# Shaping a minibinder against Ferredoxin-3

A lone tryptophan marks this site on Ferredoxin-3 from Cyanophyceae. It sits on a strand, in a binding surface that also includes an exposed phenylalanine, a cysteine-bearing loop and several basic side chains.

Target sequence: MATLTGLTFGGQVWTPQFVEAVNQDKCIGCGRCFKACGRNVLILQALNENGEFVEDEEGEEIERKVMSIIHPEYCIGCQACARACPKNCYTHSPLEHN

The starting binder, a helical protein of 92 residues: PPGYVDLVLDALESGYGDKLVEIAKEIIENELDDIDNSLVKEALDILIDFAKENGYDVSNLDDDDKEILLLTLISIVEYGPDYIEFAKKRNQ

Predicted starting complex, target first:
């Protein structure tokens, strides 16, 4: 079993916590997490009035926007997205190695 | 576009790195979260100066942007030197 671990400045064991999910029911589409991350892990998606994702916004009534995880493989486990999120939308998990 | 995570990590890798870590540790230890606090301003000024010197677009950061930048710095430094070293290798 291989795990990414180390010590904090205070001598506690850390384990990086990689992004797992965004609670889109709570998300307000504010973009704070997107500004923080910037590593192409996240993408802002539009939803119509029927709760369906819309790729071409021109012909649609946009109800709201939510953050989605598109490239979790680019996550480095810093949790800046969660710290920036005003609605506590993020869950994370440790990197599993075997 | 590059986000604050990469800006902070690049700054930590630069000649500013030791000073940034020193200030960030005090911010974290004293739980400072006010963008008007003098230590917080000092850390943000270092990051903004680094960003301007290295082609990051930081021309009109508002208070919310500055808060996000601060939270990003805290998030990276809080996990300590082993995490910082791991994160610096992110583009290998």
């Amino acid at each position: 079993m291989a795990t990414l671990t180390g010590l904090t400045f205070g001598g506690q064991v850390w384990t990086p916590q990689f992004v797992e999910a965004v609670n889109q029911d709570k998300c307000i589409g504010c973009g704070r997490c997107f500004k923080a991350c910037g590593r192409n892990v996240l993408i802002l998606q539009a939803l119509n009035e029927n709760g369906e994702f819309v790729e071409d916004e021109e012909g649609e009534e946009i109800e709201r926007k939510v953050m989605s995880i598109i490239h979790p493989e680019y996550c480095i486990g810093c949790q800046a997205c969660a710290r920036a999120c005003p609605k506590n939308c993020y869950t994370h998990s440790p990197l599993e190695h075997n | 576009p590059p986000g604050y995570v990469d800006l902070v990590l690049d700054a930590l890798e630069s000649g500013y790195g030791d000073k940034l870590v020193e200030i960030a540790k005090e911010i974290i230890e004293n739980e400072l979260d006010d963008i008007d606090n003098s230590l917080v301003k000092e850390a943000l000024d270092i990051l903004i100066d680094f960003a301007k010197e290295n082609g990051y677009d930081v021309s009109n950061l508002d208070d919310d942007d500055k808060e996000i930048l601060l939270l990003t710095l805290i998030s990276i430094v809080e996990y300590g030197p082993d995490y910082i070293e791991f994160a610096k290798k992110r583009n290998q």

All structures and binding effects here are computed rather than measured, so they may be mistaken. Every swap is made in the binder, and each design is compared with the best one so far, which I call the working design.

## Helix 4 and the target's cysteine loop

Changing serine 75 to glutamate together with isoleucine 76 to tryptophan is predicted to impair binding severely. Both sit in helix 4. Ser75 rests against the target's Ala80, whereas the glutamate leaves that spot to form a salt bridge with the target's Arg83. The binder's Ile76 only grazes target Cys78, and the tryptophan reaches the target's own Ile76. Further along the helix, binder Glu67 and Ile68 lose hold of target Arg32. The added bulk may shift the helix, but neither swap can be blamed alone.

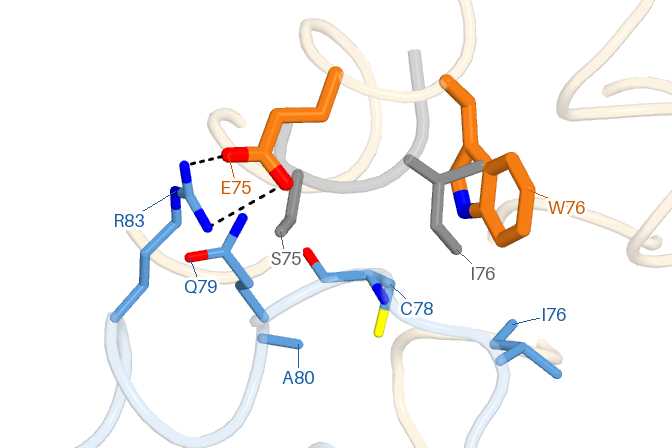
Serine 75 to glutamate and isoleucine 76 to tryptophan, with old side chains in gray, new ones in orange, and target residues including Ile76, Cys78, Ala80 and Arg83 in blue. Each close-up shows one of several predicted models, with close polar atoms joined by dashes; the text goes by what most predictions agree on, which may be fewer bonds.

Swapped into the working design, isoleucine 76 to alanine weakens predicted binding. The light touch on target Cys78 disappears, and alanine finds no lasting partner. New contacts elsewhere, such as binder Val77 against target Phe9, do not compensate. The isoleucine may contribute more than its marginal contact suggests, perhaps by supporting the binder's own packing.

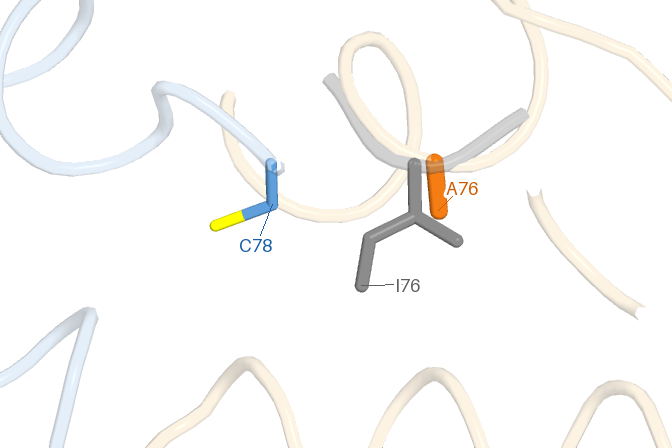
Isoleucine 76 to alanine, shown with the target's Cys78.

Grafting leucine 9 to glutamate and serine 75 to lysine onto the working design greatly loosens its modelled grip. Beforehand, Leu9 in helix 1 brushes target Ile76, and Ser75 lies on target Ala80. Afterwards the binder cannot be placed reliably, so there are no new contacts to interpret. A charge replacing leucine could disturb the fold, and lysine could be repelled by target Arg83, but both ideas are conjecture. The starting sequence remains the working design.

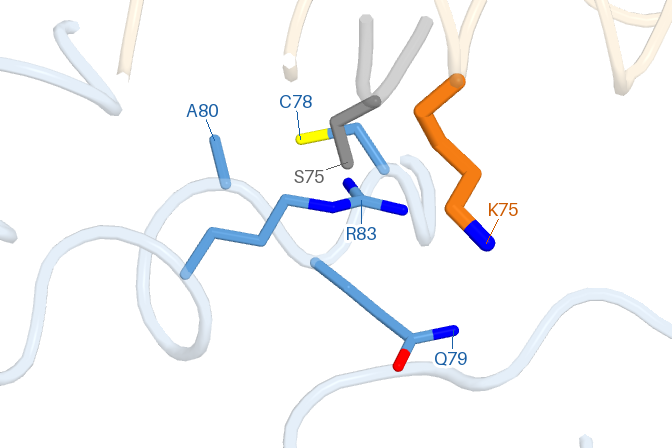
Serine 75 to lysine, shown with the target's Cys78, Gln79, Ala80 and Arg83.

With tyrosine 79 to alanine introduced, predicted affinity rises. In helix 4, the tyrosine lies against target Cys78 and hydrogen bonds to target Gln79. Alanine gives up both and settles against Trp14, the target's lone tryptophan, while binder Val77 picks up target Phe9. My reading is that a methyl group lets this end of the helix fit the aromatic surface more snugly, which is worth more than the hydrogen bond. Ala79 joins the working design.

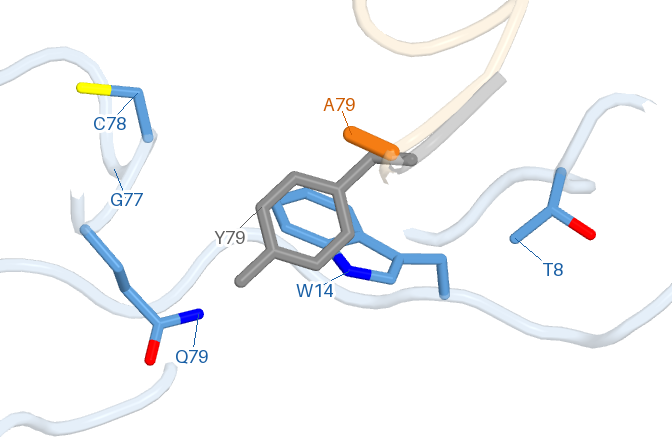
Tyrosine 79 to alanine, with target residues including Trp14, Cys78 and Gln79.

## Helix 1 and the target's Arg39

Aspartate 6 to glutamate probably makes no difference to binding, going by the prediction. Asp6 in helix 1 forms a salt bridge with target Arg39, while the longer glutamate only skims target Gly38 and Arg39. Salt bridges open to water often contribute little, which could explain why this one seems dispensable. Asp6 stays.

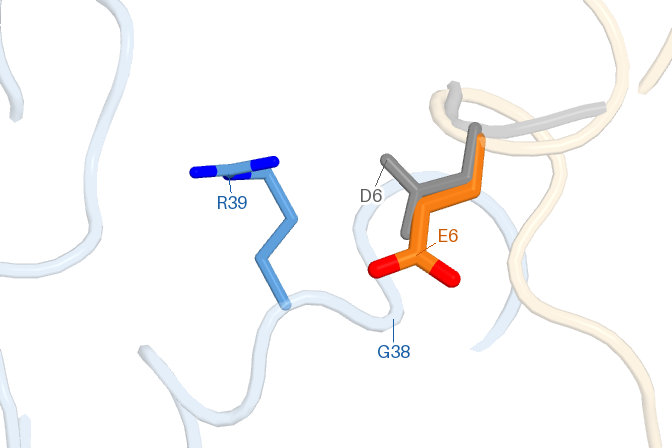
Aspartate 6 to glutamate, beside the target's Gly38 and Arg39.

Placed in the working design, aspartate 6 to methionine does not appreciably alter computed binding. This removes the charge altogether, and methionine makes no persistent contact with the target, although binder Phe86 gains one with target Ile76. Taken with the glutamate result, it suggests that pairing position 6 with target Arg39 is optional. The swap is not kept.

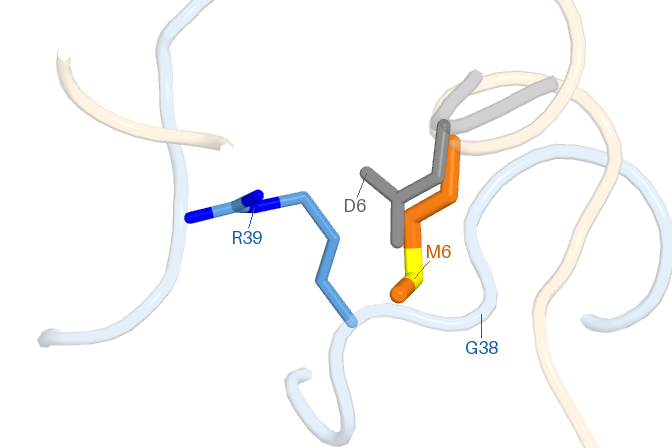
Aspartate 6 to methionine, beside the target's Gly38 and Arg39.

## Around the target's Phe9

Grafting proline 81 to tyrosine onto the working design loosens its predicted grip. Pro81 in helix 5 nestles against target Thr8 and Phe9. Tyrosine trades that packing for a backbone-to-backbone hydrogen bond with target Leu7, and nearby binder Tyr83 comes away from target Pro16. The compact, rigid proline ring seems to suit this surface better than a long aromatic side chain, so it stays.

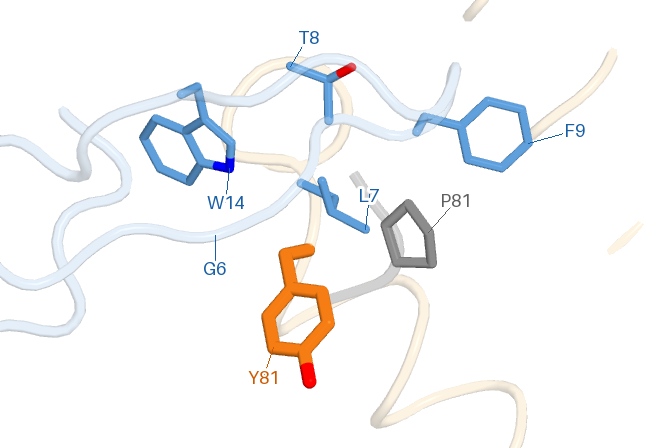
Proline 81 to tyrosine, with target residues including Leu7, Thr8, Phe9 and Trp14.

With valine 5 to methionine and valine 21 to phenylalanine introduced, modelled affinity falls sharply. Met5 in helix 1 keeps the backbone hydrogen bond to target Ala36 and adds packing against target Cys37, Arg39, Ile76 and Cys78. Phe21 in helix 2 meets target Phe9, as the valine does. The losses appear in helix 5, where Pro81 leaves target Thr8, Tyr83 leaves target Pro16, and Ile84 leaves target Phe9. Either larger side chain, or both, may be levering that helix out of position. Extra contacts at a swapped residue can hide a cost elsewhere, and this pair is dropped.

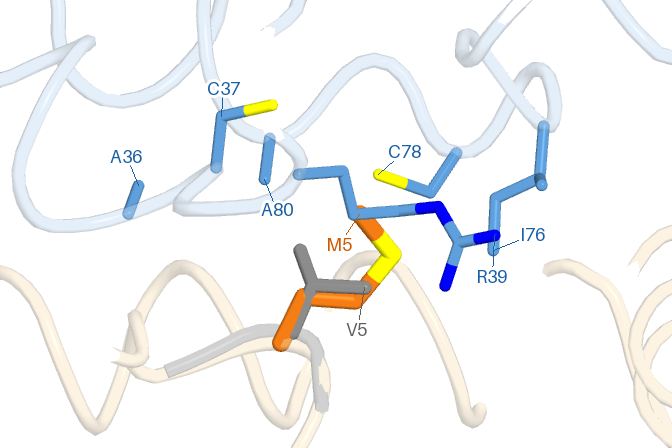
Valine 5 to methionine, with target residues including Ala36, Cys37, Arg39, Ile76 and Cys78.

## The binder's ends and the charged rim

Arginine 90 to lysine is expected to make no real difference to binding. From the binder's C-terminal loop, either residue leans on target Ile76 and forms a salt bridge with target Glu96. Both offer a hydrocarbon stalk with a positive tip, which plausibly makes them interchangeable here. Arg90 remains.

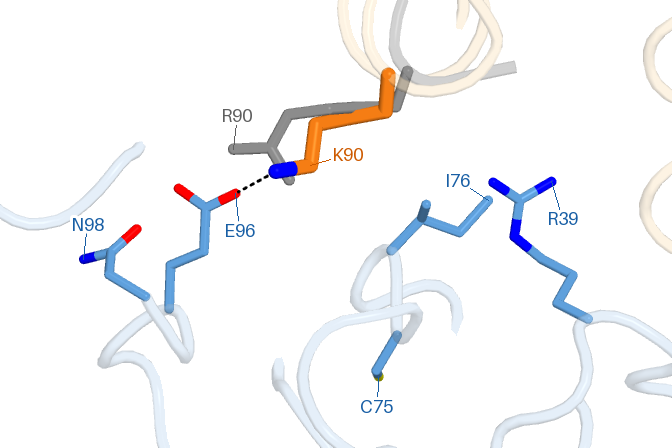
Arginine 90 to lysine, with target residues including Arg39, Ile76 and Glu96.

Swapped into the working design, isoleucine 68 to leucine leaves predicted binding about the same. This helix 4 position sits against target Arg32, Lys35 and Ala36, where the stalks of the basic residues can supply a nonpolar surface. Leucine keeps those contacts and adds target Ala84, while binder Ile74 loses target Arg83. Either isomer appears to cover the patch adequately, and Ile68 is retained.

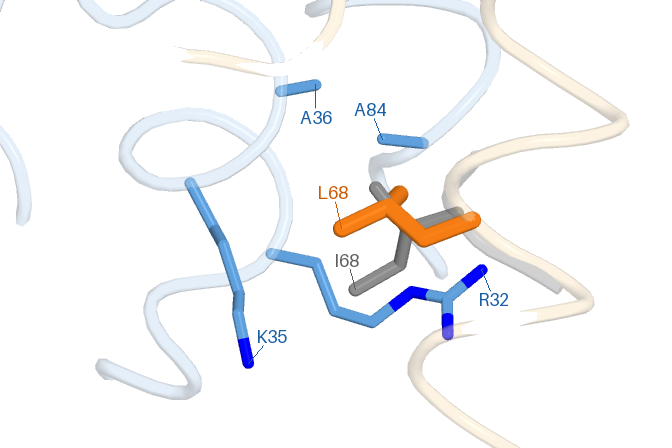
Isoleucine 68 to leucine, with the target's Arg32, Lys35, Ala36 and Ala84.

Grafting proline 1 to glycine and glutamate 13 to serine onto the working design improves its computed grip. Pro1, at the N-terminus, just brushes target Gly38, and glycine has no stable contact. Position 13 in helix 1 has none before or after. The contacts do not explain the gain, and it cannot be assigned to either swap. Both are carried forward alongside Ala79.

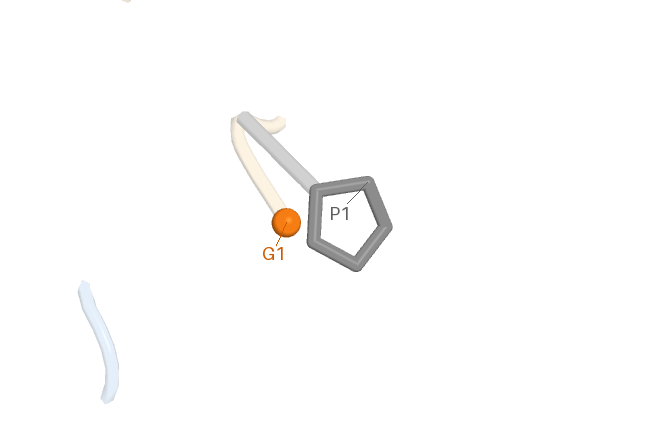
Proline 1 to glycine, with no target residue near enough to be drawn.

With arginine 90 to glutamate introduced, predicted affinity holds steady. Reversing the charge removes the salt bridge to target Glu96, and binder Tyr83 loses its packing against target Ile76, yet Glu90 still rests on that isoleucine. Since arginine, lysine and glutamate fare alike, charge seems unimportant at this position. The working design keeps Arg90.

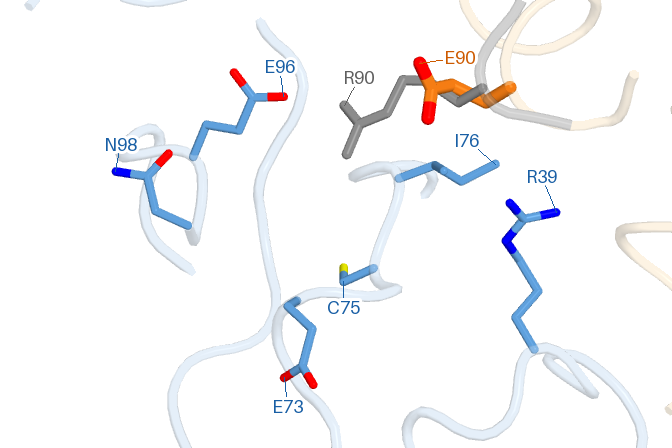
Arginine 90 to glutamate, with target residues including Arg39, Ile76 and Glu96.

## The contact faces of helices 4 and 5

Threonine 72 to methionine combined with aspartate 82 to valine is predicted to impair binding greatly. In helix 4, Met72 keeps the threonine's contact with target Ala80, but its neighbours slip: Ser75 leaves target Ala80, Ile74 leaves target Arg83, and Ile68 leaves target Lys35. In helix 5, Asp82 lies against target Gly6 and hydrogen bonds to the backbone of target Leu7. A valine side chain cannot make that bond and hardly reaches either residue. Crowding at position 72 and a lost polar anchor at 82 are both plausible causes, and this design does not separate them. Neither swap is kept.

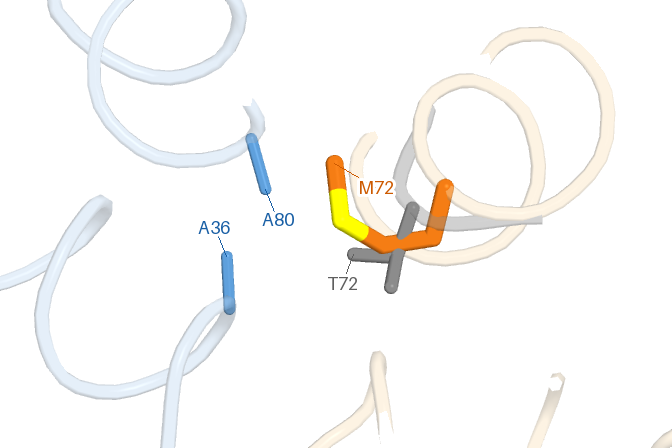
Threonine 72 to methionine, with the target's Ala36 and Ala80.

Put into the working design, alanine 79 to methionine weakens modelled binding. Methionine gives up target Trp14 and lies on target Cys78, much as the original tyrosine does. Binder Ser75 exchanges its hydrogen bond with target Arg83 for bonds to the backbone of target Cys78 and Ala80, suggesting a local shift. Both larger residues tried here miss the tryptophan and fare worse than alanine, which supports the idea that small size matters. Ala79 stays.

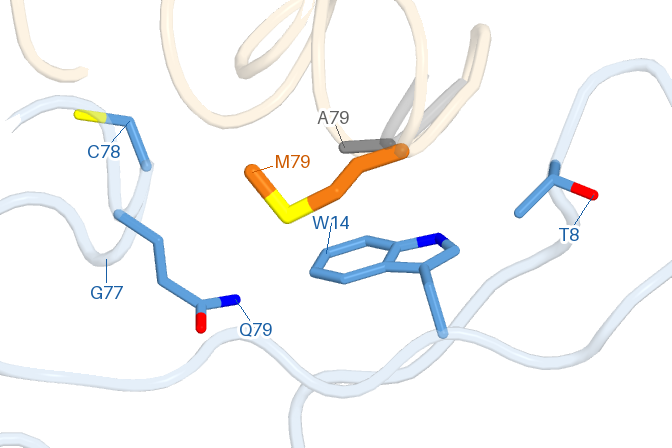
Alanine 79 to methionine, with target residues including Trp14, Cys78 and Gln79.

Grafting proline 81 to tyrosine onto the working design, now carrying Gly1 and Ser13, loosens its expected grip. The tyrosine again makes a backbone hydrogen bond with target Leu7. This time it keeps target Phe9, but still loses target Thr8. Binder Arg90 also parts from target Ile76 and Glu96, and binder Ile68 from target Lys35. The same outcome in two backgrounds suggests that proline's fit against Thr8, or its rigidity, is worth preserving, and Pro81 remains.

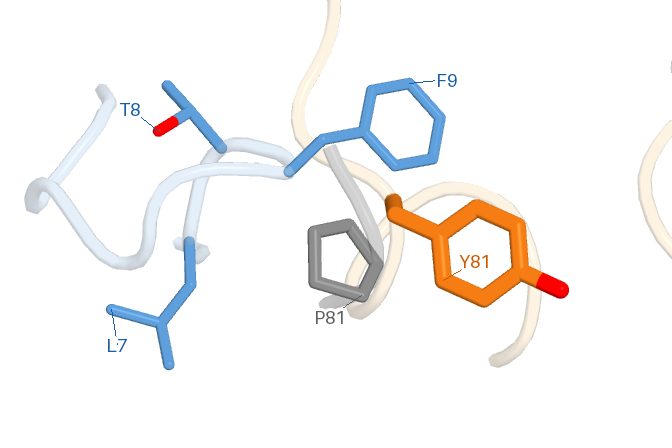
Proline 81 to tyrosine, with the target's Leu7, Thr8 and Phe9.

With phenylalanine 86 to leucine and asparagine 91 to proline introduced, predicted affinity rises. Phe86 in helix 5 touches target Leu4, whereas leucine has no steady partner on the target. In the following loop, the hydrogen bond from Asn91 to target Arg39 gives way to one from the backbone of Pro91. Binder Asp6 and Arg90 now also pack against Arg39, although Arg90 loses its salt bridge to target Glu96 and ends up near a like charge. Binder Tyr83 sheds its packing against target Ile76 and Gly77. Proline may stiffen the tail in a useful shape, but the leucine could equally be responsible. Both swaps are kept.

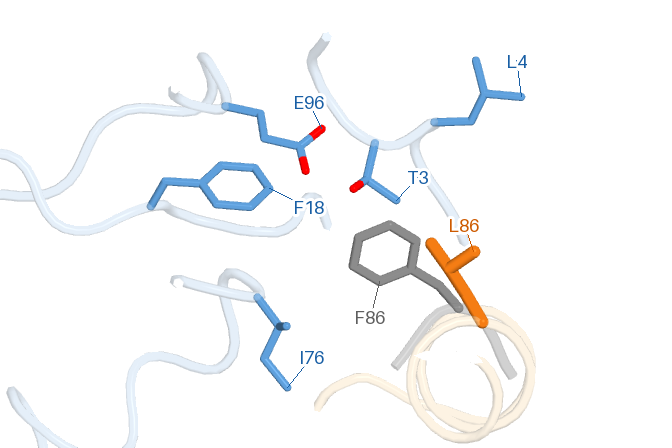
Phenylalanine 86 to leucine, with target residues including Leu4, Phe18 and Ile76.

## The whole interface

The best design overall combines proline 1 to glycine, glutamate 13 to serine, tyrosine 79 to alanine, phenylalanine 86 to leucine and asparagine 91 to proline. It is predicted to bind far better than the starting binder, and its interface is modelled with confidence.

Its sequence: GPGYVDLVLDALSSGYGDKLVEIAKEIIENELDDIDNSLVKEALDILIDFAKENGYDVSNLDDDDKEILLLTLISIVEAGPDYIELAKKRPQ

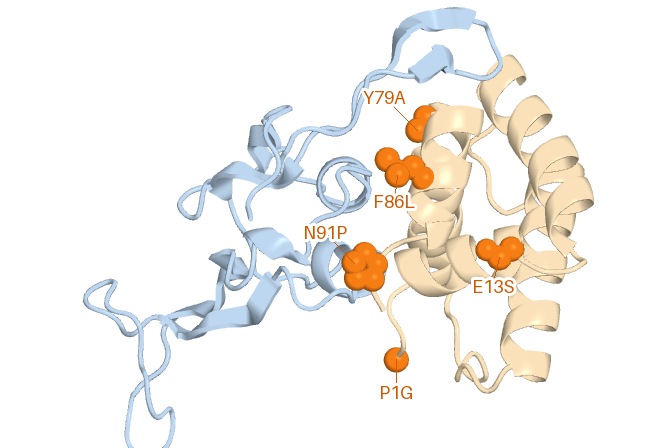
The whole final complex, with the target in pale blue, the binder in pale orange, and side chains that differ from the start as orange spheres.

The predictions favor a binder that lays helices 4 and 5 closely against the target. Along helix 4, acidic side chains meet the target's basic ones: Asp64 and Glu67 pair with Arg32, Asp65 with Lys35, and Glu78 with Arg83. Binder Tyr4 and Val5 add backbone hydrogen bonds around target Ala36, while binder Tyr83 packs against target Trp14, Pro16 and Cys78 and hydrogen bonds to the cysteine loop's backbone. These contacts appear in both the starting and final models, though no swap tests them individually.

The clearest preferences are for a small residue at binder position 79 against target Trp14, proline at 81 against target Thr8 and Phe9, and isoleucine over alanine at 76. Position 68 accepts isoleucine or leucine, and the charges at 6 and 90 appear optional. Gly1 with Ser13, and Leu86 with Pro91, are favored as pairs. Paired swaps also argue, less directly, for keeping Leu9, the hydrogen-bonding Asp82, and compact side chains at 5, 21, 72 and 75. The main thing the predictions advise against is extra bulk on this contact face, where a new local contact repeatedly comes with lost packing elsewhere.